The target was a cupin domain-containing protein from Alphaproteobacteria, possibly a single domain of a larger chain. Its site was a surface of β-strands and adjoining loops, where hydrophobic side chains lay among charged ones.

Target sequence: MCNTTPPAPDVAAIGTKMLENNRIRVTEWRFKKKGDSTGWHKHEYDYVVVPLFTGILEIETPDKGRISWPVENGIPYTREANTEHDVINGNDFECAFIEVELLEPPQKK

Starting design, a 72-residue helical minibinder: SARAQAEAELDAFMRETSGQMRLFGAELARIRAEPGGLSRDNPRFRRFRDGISMLPESDERRMVELLEILMQ

A model of the two together, with the target as the first chain:
Amino acid sequence: MCNTTPPAPDVAAIGTKMLENNRIRVTEWRFKKKGDSTGWHKHEYDYVVVPLFTGILEIETPDKGRISWPVENGIPYTREANTEHDVINGNDFECAFIEVELLEPPQKK
Amino acid sequence: SARAQAEAELDAFMRETSGQMRLFGAELARIRAEPGGLSRDNPRFRRFRDGISMLPESDERRMVELLEILMQ
């Protein structure tokens, strides 16, 4: 008799699709507590981040390990396609940001 | 004095920059003011400094120049 259930994956950052058309996809990422993370992922598209908080994102990177990225509510920043990382709530409070992906290949029009 | 020059350089940086660069300047100022400061033994500073490499190349150079002034 074998009755094993794999453990549920830890609930981490919550991605919520806010809107999408053929040019952009907008997702809210919400981190309930310190240490919650998106999980390791690689971005296919260029994107803009609009923070909904002021504080620190901790980011695991392939070549620099964990780094700190300061953000301020409403001050956007951008990253290029092929960014590969895990984004982690480094604050002792719930935080979130808006992620706007540009749904075209990373090349000049 | 070196301290006065460092404060003037940081003030000028904050005045001349906006957006993400201004945020990096502000965080650097906060780390500098805390125990441990801009020491390689301070984990908060190390993670911040490594984060500079994710800025565009010209912005990265600008931050490195500021760091060199502030760490003297």
């Amino acid at each position: 008799m074998c009755n094993t259930t794999p453990p549920a994956p830890d609930v981490a950052a919550i991605g919520t699709k806010m809107l999408e058309n053929n040019r952009i996809r907008v997702t809210e990422w919400r981190f309930k507590k310190k240490g919650d993370s998106t999980g390791w992922h690689k971005h296919e598209y260029d994107y803009v981040v609009v923070p909904l908080f002021t504080g620190i994102l901790e980011i695991e990177t392939p070549d620099k390990g964990r780094i700190s990225w300061p953000v301020e509510n409403g001050i956007p920043y951008t990253r290029e396609a092929n960014t590969e990382h895990d984004v982690i709530n480094g604050n002792d409070f719930e935080c979130a940001f808006i992620e706007v992906e540009l749904l075209e290949p990373p090349q000049k029009k | 004095s070196a301290r006065a020059q460092a404060e003037a350089e940081l003030d000028a940086f904050m005045r001349e920059t906006s957006g993400q660069m201004r945020l990096f300047g502000a965080e650097l100022a906060r780390i500098r003011a805390e125990p441990g400061g801009l020491s390689r033994d301070n984990p908060r500073f190390r993670r911040f400094r490594d984060g500079i490499s994710m800025l565009p190349e010209s912005d990265e150079r600008r931050m490195v120049e500021l760091l060199e002034i502030l760490m003297q």

All structures and effects on binding described here were computed, and none was tested by experiment.

At the start, helix 2 of the binder (Gln20, Arg22, Leu23, Phe24, Glu27) faced the target from Trp69 to Tyr77. Helix 3 (Arg47, Asp50, Met54) lay along the target strand around Ile67, and the binder's Leu55, in the following loop, touched Trp69. A script chose the replacements, all in the binder, and made each mutant from the running best, initially the starting design.

## Mutant 1

With R22D, F24V and E27V in helix 2, predicted affinity fell sharply. No reliable pose emerged. Arg22 had formed a salt bridge with the target's Glu72, which aspartate would probably repel, and the short valines may have reached less of the target's Trp69 and Pro70.

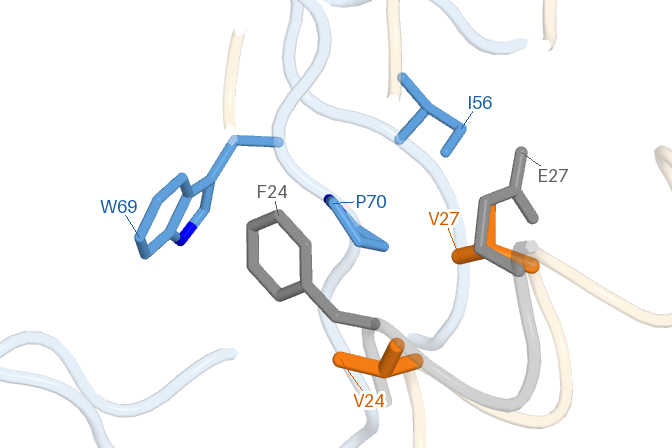
E27V and F24V laid onto the earlier pose near target Ile56, Trp69 and Pro70, with old side chains gray, new ones orange and target residues blue. In every panel, a dashed line is a polar contact in that particular model; the description keeps to bonds found in a majority of the models.

## Mutant 2

M54L, in helix 3, was predicted to be tolerated, with essentially no change. Leucine, similarly sized and hydrophobic, covered the target's Ile67, Trp69 and Arg79 as methionine had. It was not carried forward.

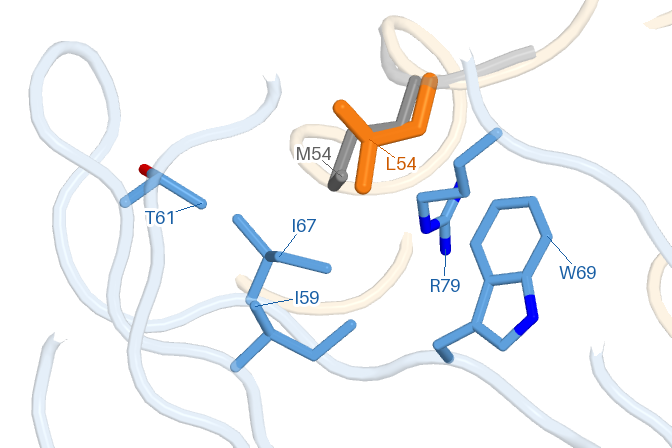
M54L beside target Ile67, Trp69 and Arg79.

## Mutant 3

R47S with L55M was strongly disfavored by the calculation, which left the binder's placement uncertain. Arg47 had paired with the target's Glu58, rested against Arg66 and Ile67, and made a backbone hydrogen bond with Ser68. Serine lacks its reach and charge, although methionine may also have disturbed Leu55's contact with target Trp69.

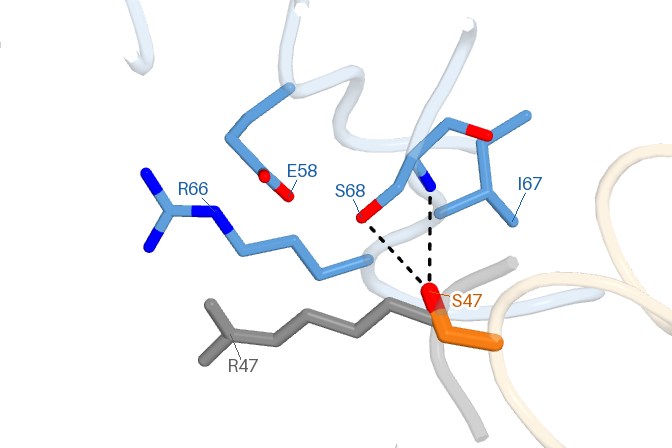
R47S beside target Glu58, Arg66, Ile67 and Ser68.

## Mutant 4

F24L alone made the modelled interaction weaker. No dependable pose was found, suggesting that in this design leucine could not stand in for the aromatic ring against the target's Trp69 and Pro70.

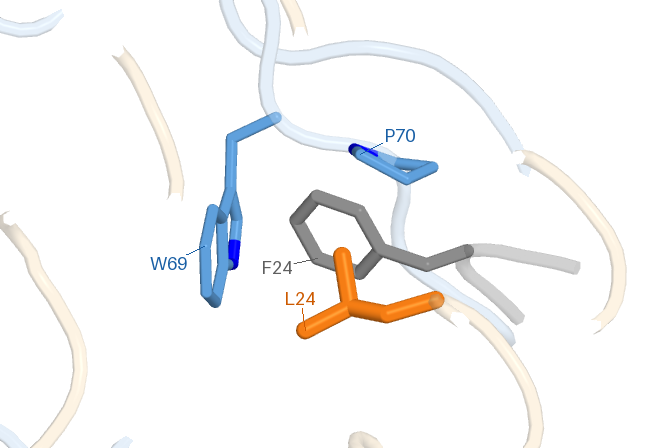
F24L beside target Trp69 and Pro70.

## Mutant 5

Together, L23H, F24Y and R47H were predicted to be very damaging. The complex could not be modelled with confidence. Polar groups at 23 and 24 may have suited the target's Trp69, Pro70, Val71 and Ile75 poorly, while the shorter, mostly neutral histidine at 47 was an unlikely partner for its Glu58.

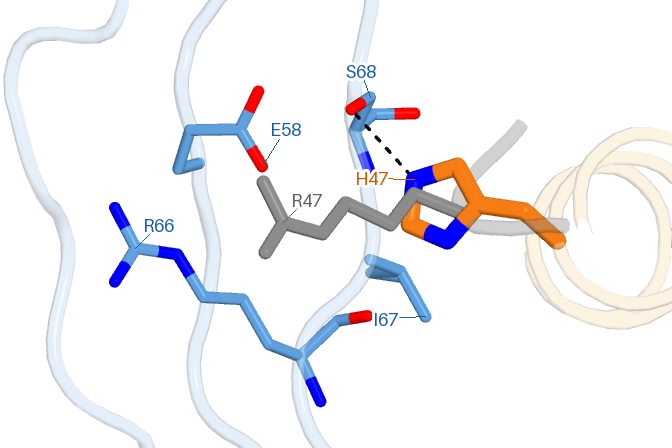
R47H beside target Glu58, Arg66 and Ser68.

## Mutant 6

Predicted affinity fell with L23S, F24L and M54L. The pose was again uncertain. Serine removed much of the side chain that had covered the target's Val71 and Ile75, but F24L had been unfavorable alone, so serine's share of the loss was unclear.

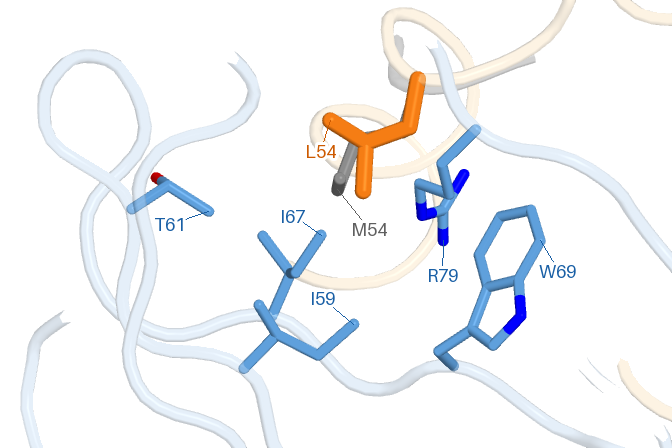
M54L near target Ile67, Trp69 and Arg79.

## Mutant 7

D50N, in helix 3, made the modelled interaction much stronger. Aspartate had only leaned on the target's Ile67; asparagine kept that contact and added a hydrogen bond to the backbone of Arg66. Its amide can donate a hydrogen bond where a carboxylate cannot, which probably explained the gain. The binder's Met54 also exchanged target Arg79 for Lys64. This mutant became the running best.

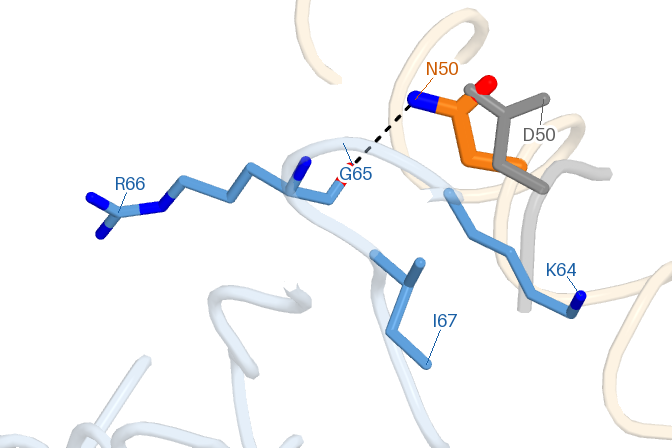
D50N beside target Lys64, Gly65, Arg66 and Ile67.

## Mutant 8

The pair R47F and G51D lowered predicted affinity steeply. No convincing pose remained. Phenylalanine could not form the salt bridge with the target's Glu58. Gly51 had just grazed the target's Ile67, Ser68 and Trp69, where there may have been little room for a charged side chain.

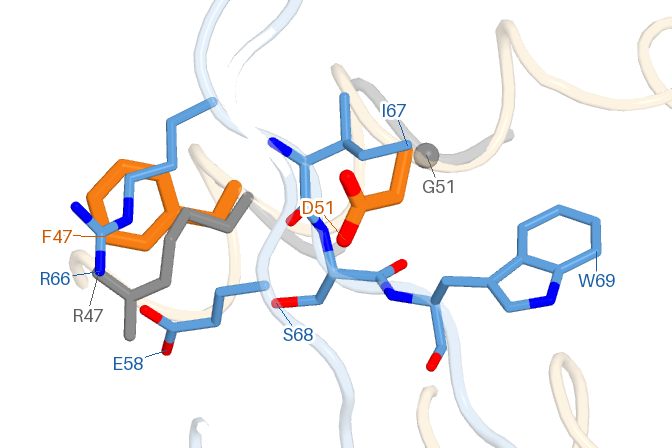
R47F and G51D laid onto the earlier pose near target Glu58, Ile67, Ser68 and Trp69.

## Mutant 9

M14S, R47S and N50E were heavily disfavored by the calculation. Ser47 kept the backbone bond to the target's Ser68 and touched Ile67, but lost Glu58 and Arg66. Glu50 still met target Ile67 but, lacking a side-chain donor, gave up the bond to the Arg66 backbone. Either loss could have mattered. Position 14, in helix 1, made no lasting target contact before or after.

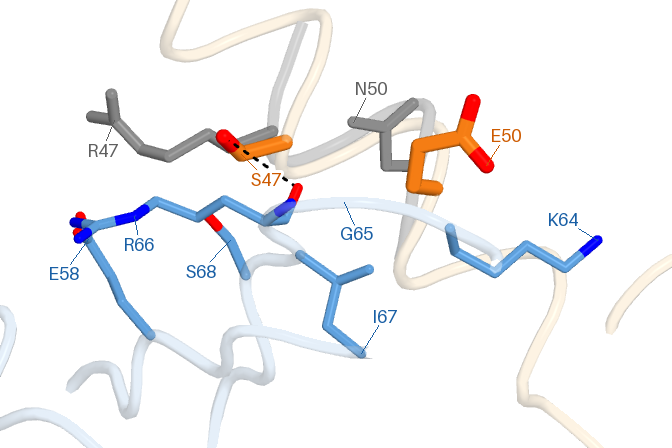
R47S and N50E beside target Glu58, Arg66, Ile67 and Ser68.

## Mutant 10

M54L, now on the Asn50 background, was predicted to be damaging. Methionine had spanned the target's Lys64, Ile67 and Trp69, whereas leucine reached only Ile67. The longer, more flexible side chain seemed to fit this pose better.

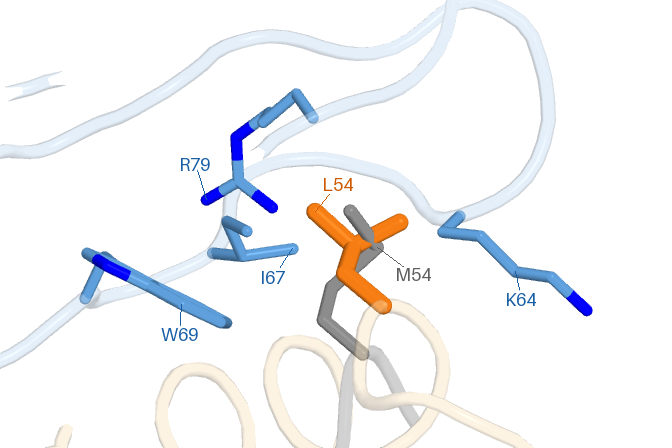
M54L near target Lys64, Ile67 and Trp69.

## Mutant 11

With L23K and N50L, the modelled interaction got far weaker, and no trustworthy pose was obtained. Lysine brought a charge to a position that had rested on the target's Pro70, Val71 and Glu72. Leucine could not supply Asn50's hydrogen bond to the target backbone.

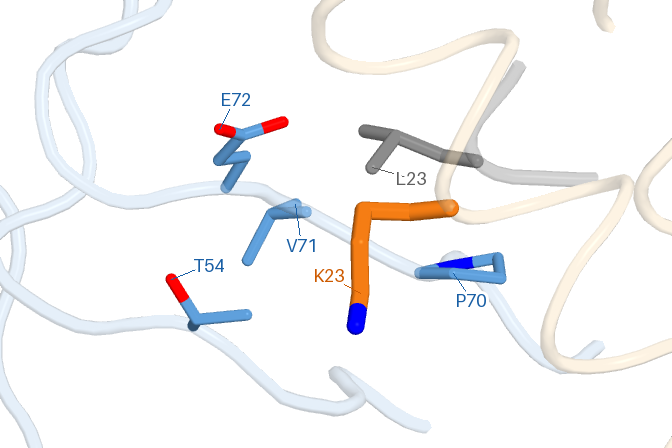
L23K near target Pro70, Val71 and Glu72.

## Mutant 12

E27V on its own was disfavored by the calculation. In the running best, Glu27 reached the target's Ile56; the shorter valine met Pro70 instead. The binder's Phe48 also gained contact with Pro70, but Gln20 lost its hydrogen bond to that residue's backbone. The new packing apparently did not make up for the losses.

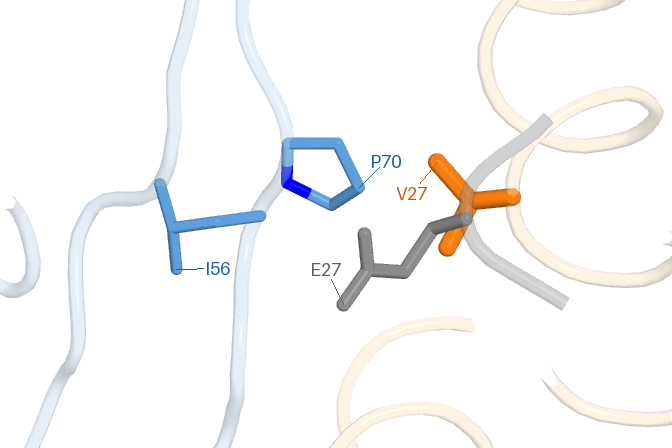
E27V beside target Ile56 and Pro70.

## Mutant 13

Q20H, F24Y and R47E brought a large drop in predicted affinity. The binder could not be placed reliably. Glutamate at 47 would face the like charge of the target's Glu58, and the other replacements may have upset the contacts of Gln20 and Phe24 with target Trp69 and Pro70.

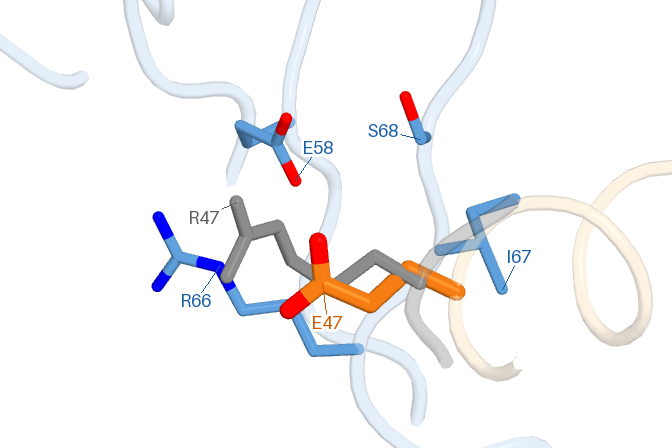
R47E near target Glu58, Arg66 and Ser68.

## Mutant 14

Predicted affinity rose with L23V and F24L. Val23 kept the target's Pro70, Val71 and Glu72 and added Ile75, while Leu24 retained Trp69 and Pro70. The binder's Gln20 gained target Tyr77, Asn50 traded its Ile67 contact for a hydrogen bond to the Lys64 backbone, and Met54 moved from Lys64 to Ile59.

The two smaller side chains may have let the helices settle differently. Since F24L had been unfavorable in the starting design, its effect seemed to depend on Val23, Asn50 or both. The pair was carried into the new running best.

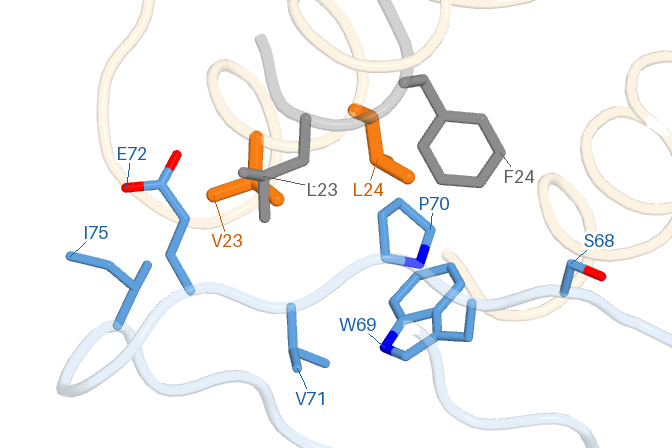
L23V and F24L beside target Trp69, Pro70, Val71, Glu72 and Ile75.

## Mutant 15

G19P with M54L weakened the modelled interaction. Proline, in helix 2, rested on the target's Ile75, which glycine had scarcely reached. Leu54, however, lost methionine's contact with target Ile59 and its backbone hydrogen bond to Arg79. The binder's Gln20 also let go of target Trp69, Pro70 and Tyr77. These losses plausibly outweighed the gain.

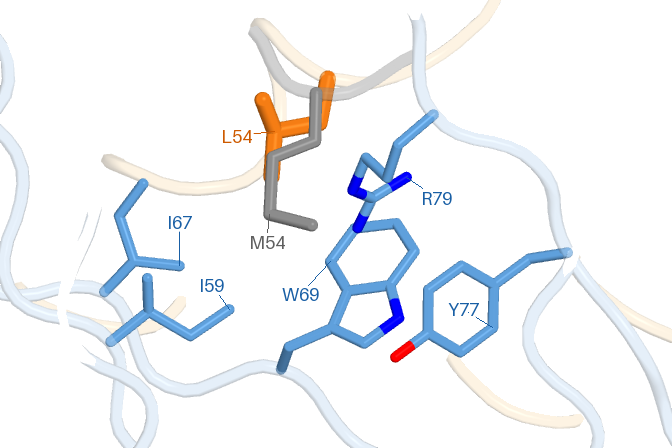
M54L near target Ile59, Ile67, Trp69 and Arg79.

## Mutant 16

The combination of G19P, M54L and D59H was predicted to be advantageous. Pro19 and Leu54 made the same contacts as in the previous mutant. The binder's Gln20 again lost target Trp69 and Pro70 but kept Tyr77, and Leu55 lost Trp69.

Only D59H separated the two mutants, so it made the difference on this background. Yet binder position 59, in helix 4, had no stable target contact as either residue, and the contacts did not explain the gain. All three replacements entered the running best.

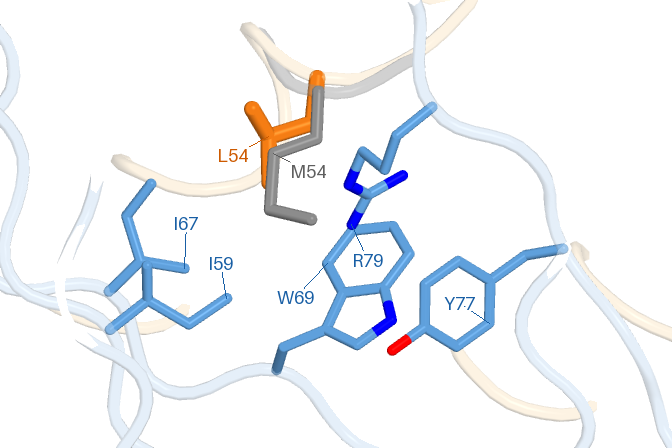
M54L beside target Ile67, Trp69, Tyr77 and Arg79.

## Mutant 17

P19E, R22E and F48Y were predicted to be severely damaging, leaving no credible pose. Glutamate at 22 would turn the salt bridge with the target's Glu72 into a likely repulsion. The other two replacements added polar groups where Pro19 and Phe48 had met the target's nonpolar Ile75 and Pro70, respectively.

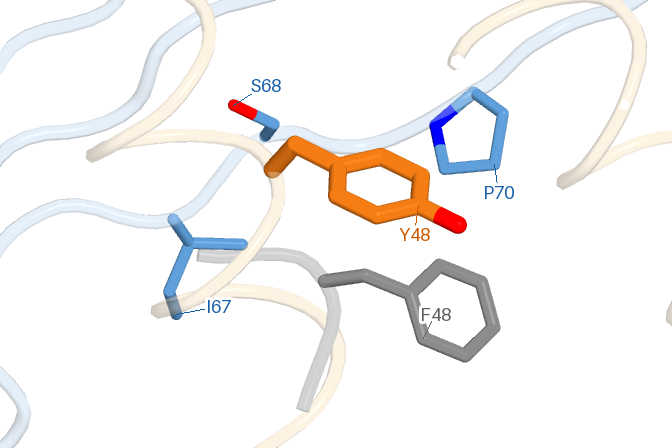
F48Y laid onto the earlier pose near target Ile67, Ser68 and Pro70.

## Mutant 18

The calculation strongly disfavored V23I, E27R and R47D. Arg47 had touched the target's Arg66 and hydrogen-bonded with Ser68, whereas Asp47 held no contact. Ile23 lost target Val71, Arg22 its salt bridge with Glu72, and Asn50 its bond to Arg66. Arg27 stayed on target Pro70 and gained a bond to the Ser68 backbone, and the binder's Gln20 and Leu55 recovered earlier contacts, but these gains apparently could not compensate.

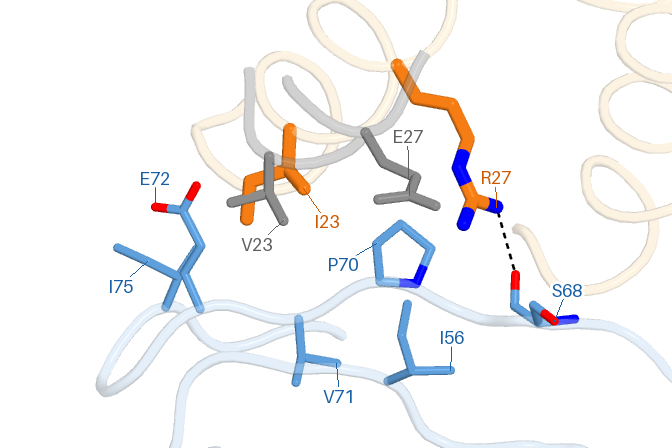
V23I and E27R beside target Ser68, Pro70, Val71 and Glu72.

## Mutant 19

With P19A, V23A and R47P, predicted affinity fell a long way. The pose was unresolved. The alanines offered less surface to the target between Pro70 and Ile75. Proline has no backbone NH and may have distorted helix 3 where it bonded with the target's Ser68.

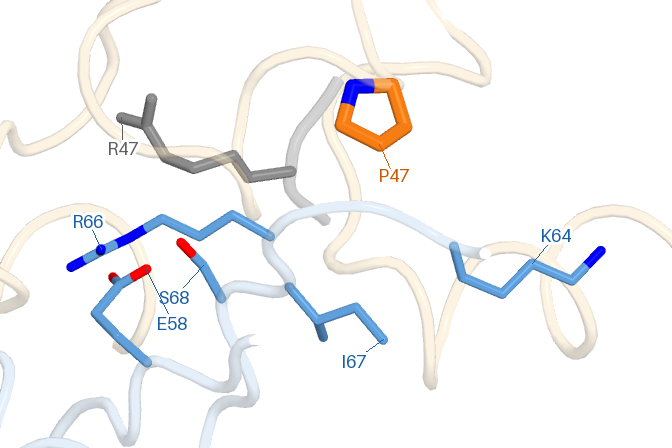
R47P laid onto the earlier pose near target Arg66, Ile67 and Ser68.

## The resulting design

The overall best was mutant 16, carrying G19P, L23V, F24L, D50N, M54L and D59H. The calculation favored it far above the starting design and modelled its interface with confidence.

Final sequence: SARAQAEAELDAFMRETSPQMRVLGAELARIRAEPGGLSRDNPRFRRFRNGISLLPESHERRMVELLEILMQ

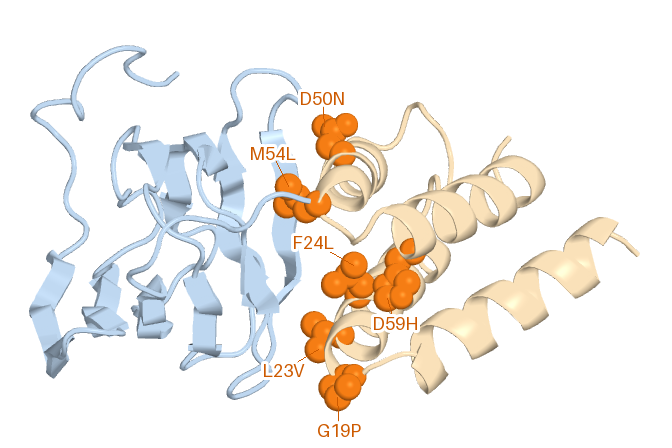
The whole final complex, with the target pale blue, the binder pale orange and side chains that differ from the start as orange spheres.

## What the target wanted

The predictions favored hydrogen bonds along the target's Lys64 to Ser68 stretch. Asparagine at binder position 50, able to donate to the backbone there, gave the clearest single gain. Arginine was preferred at 47: every mutant that replaced it fared far worse, although it was never changed alone and its salt bridge with target Glu58 was absent from the final model.

Around the target's Trp69, Pro70, Val71 and Ile75, the predictions favored nonpolar binder side chains: Val23 together with Leu24, supported by Phe48 and, in the final design, Pro19. Arg22 supplied a positive partner for target Glu72, and glutamate was preferred to valine at 27. Position 54 covered target Ile67 and Trp69 with methionine or leucine, but leucine was part of a gain only alongside the binder's His59, whose benefit remained unexplained.

The calculations argued against acidic residues at 22, 47 and 50, polar or charged ones at 23, and tyrosine at 24, though most of that evidence came from combined replacements.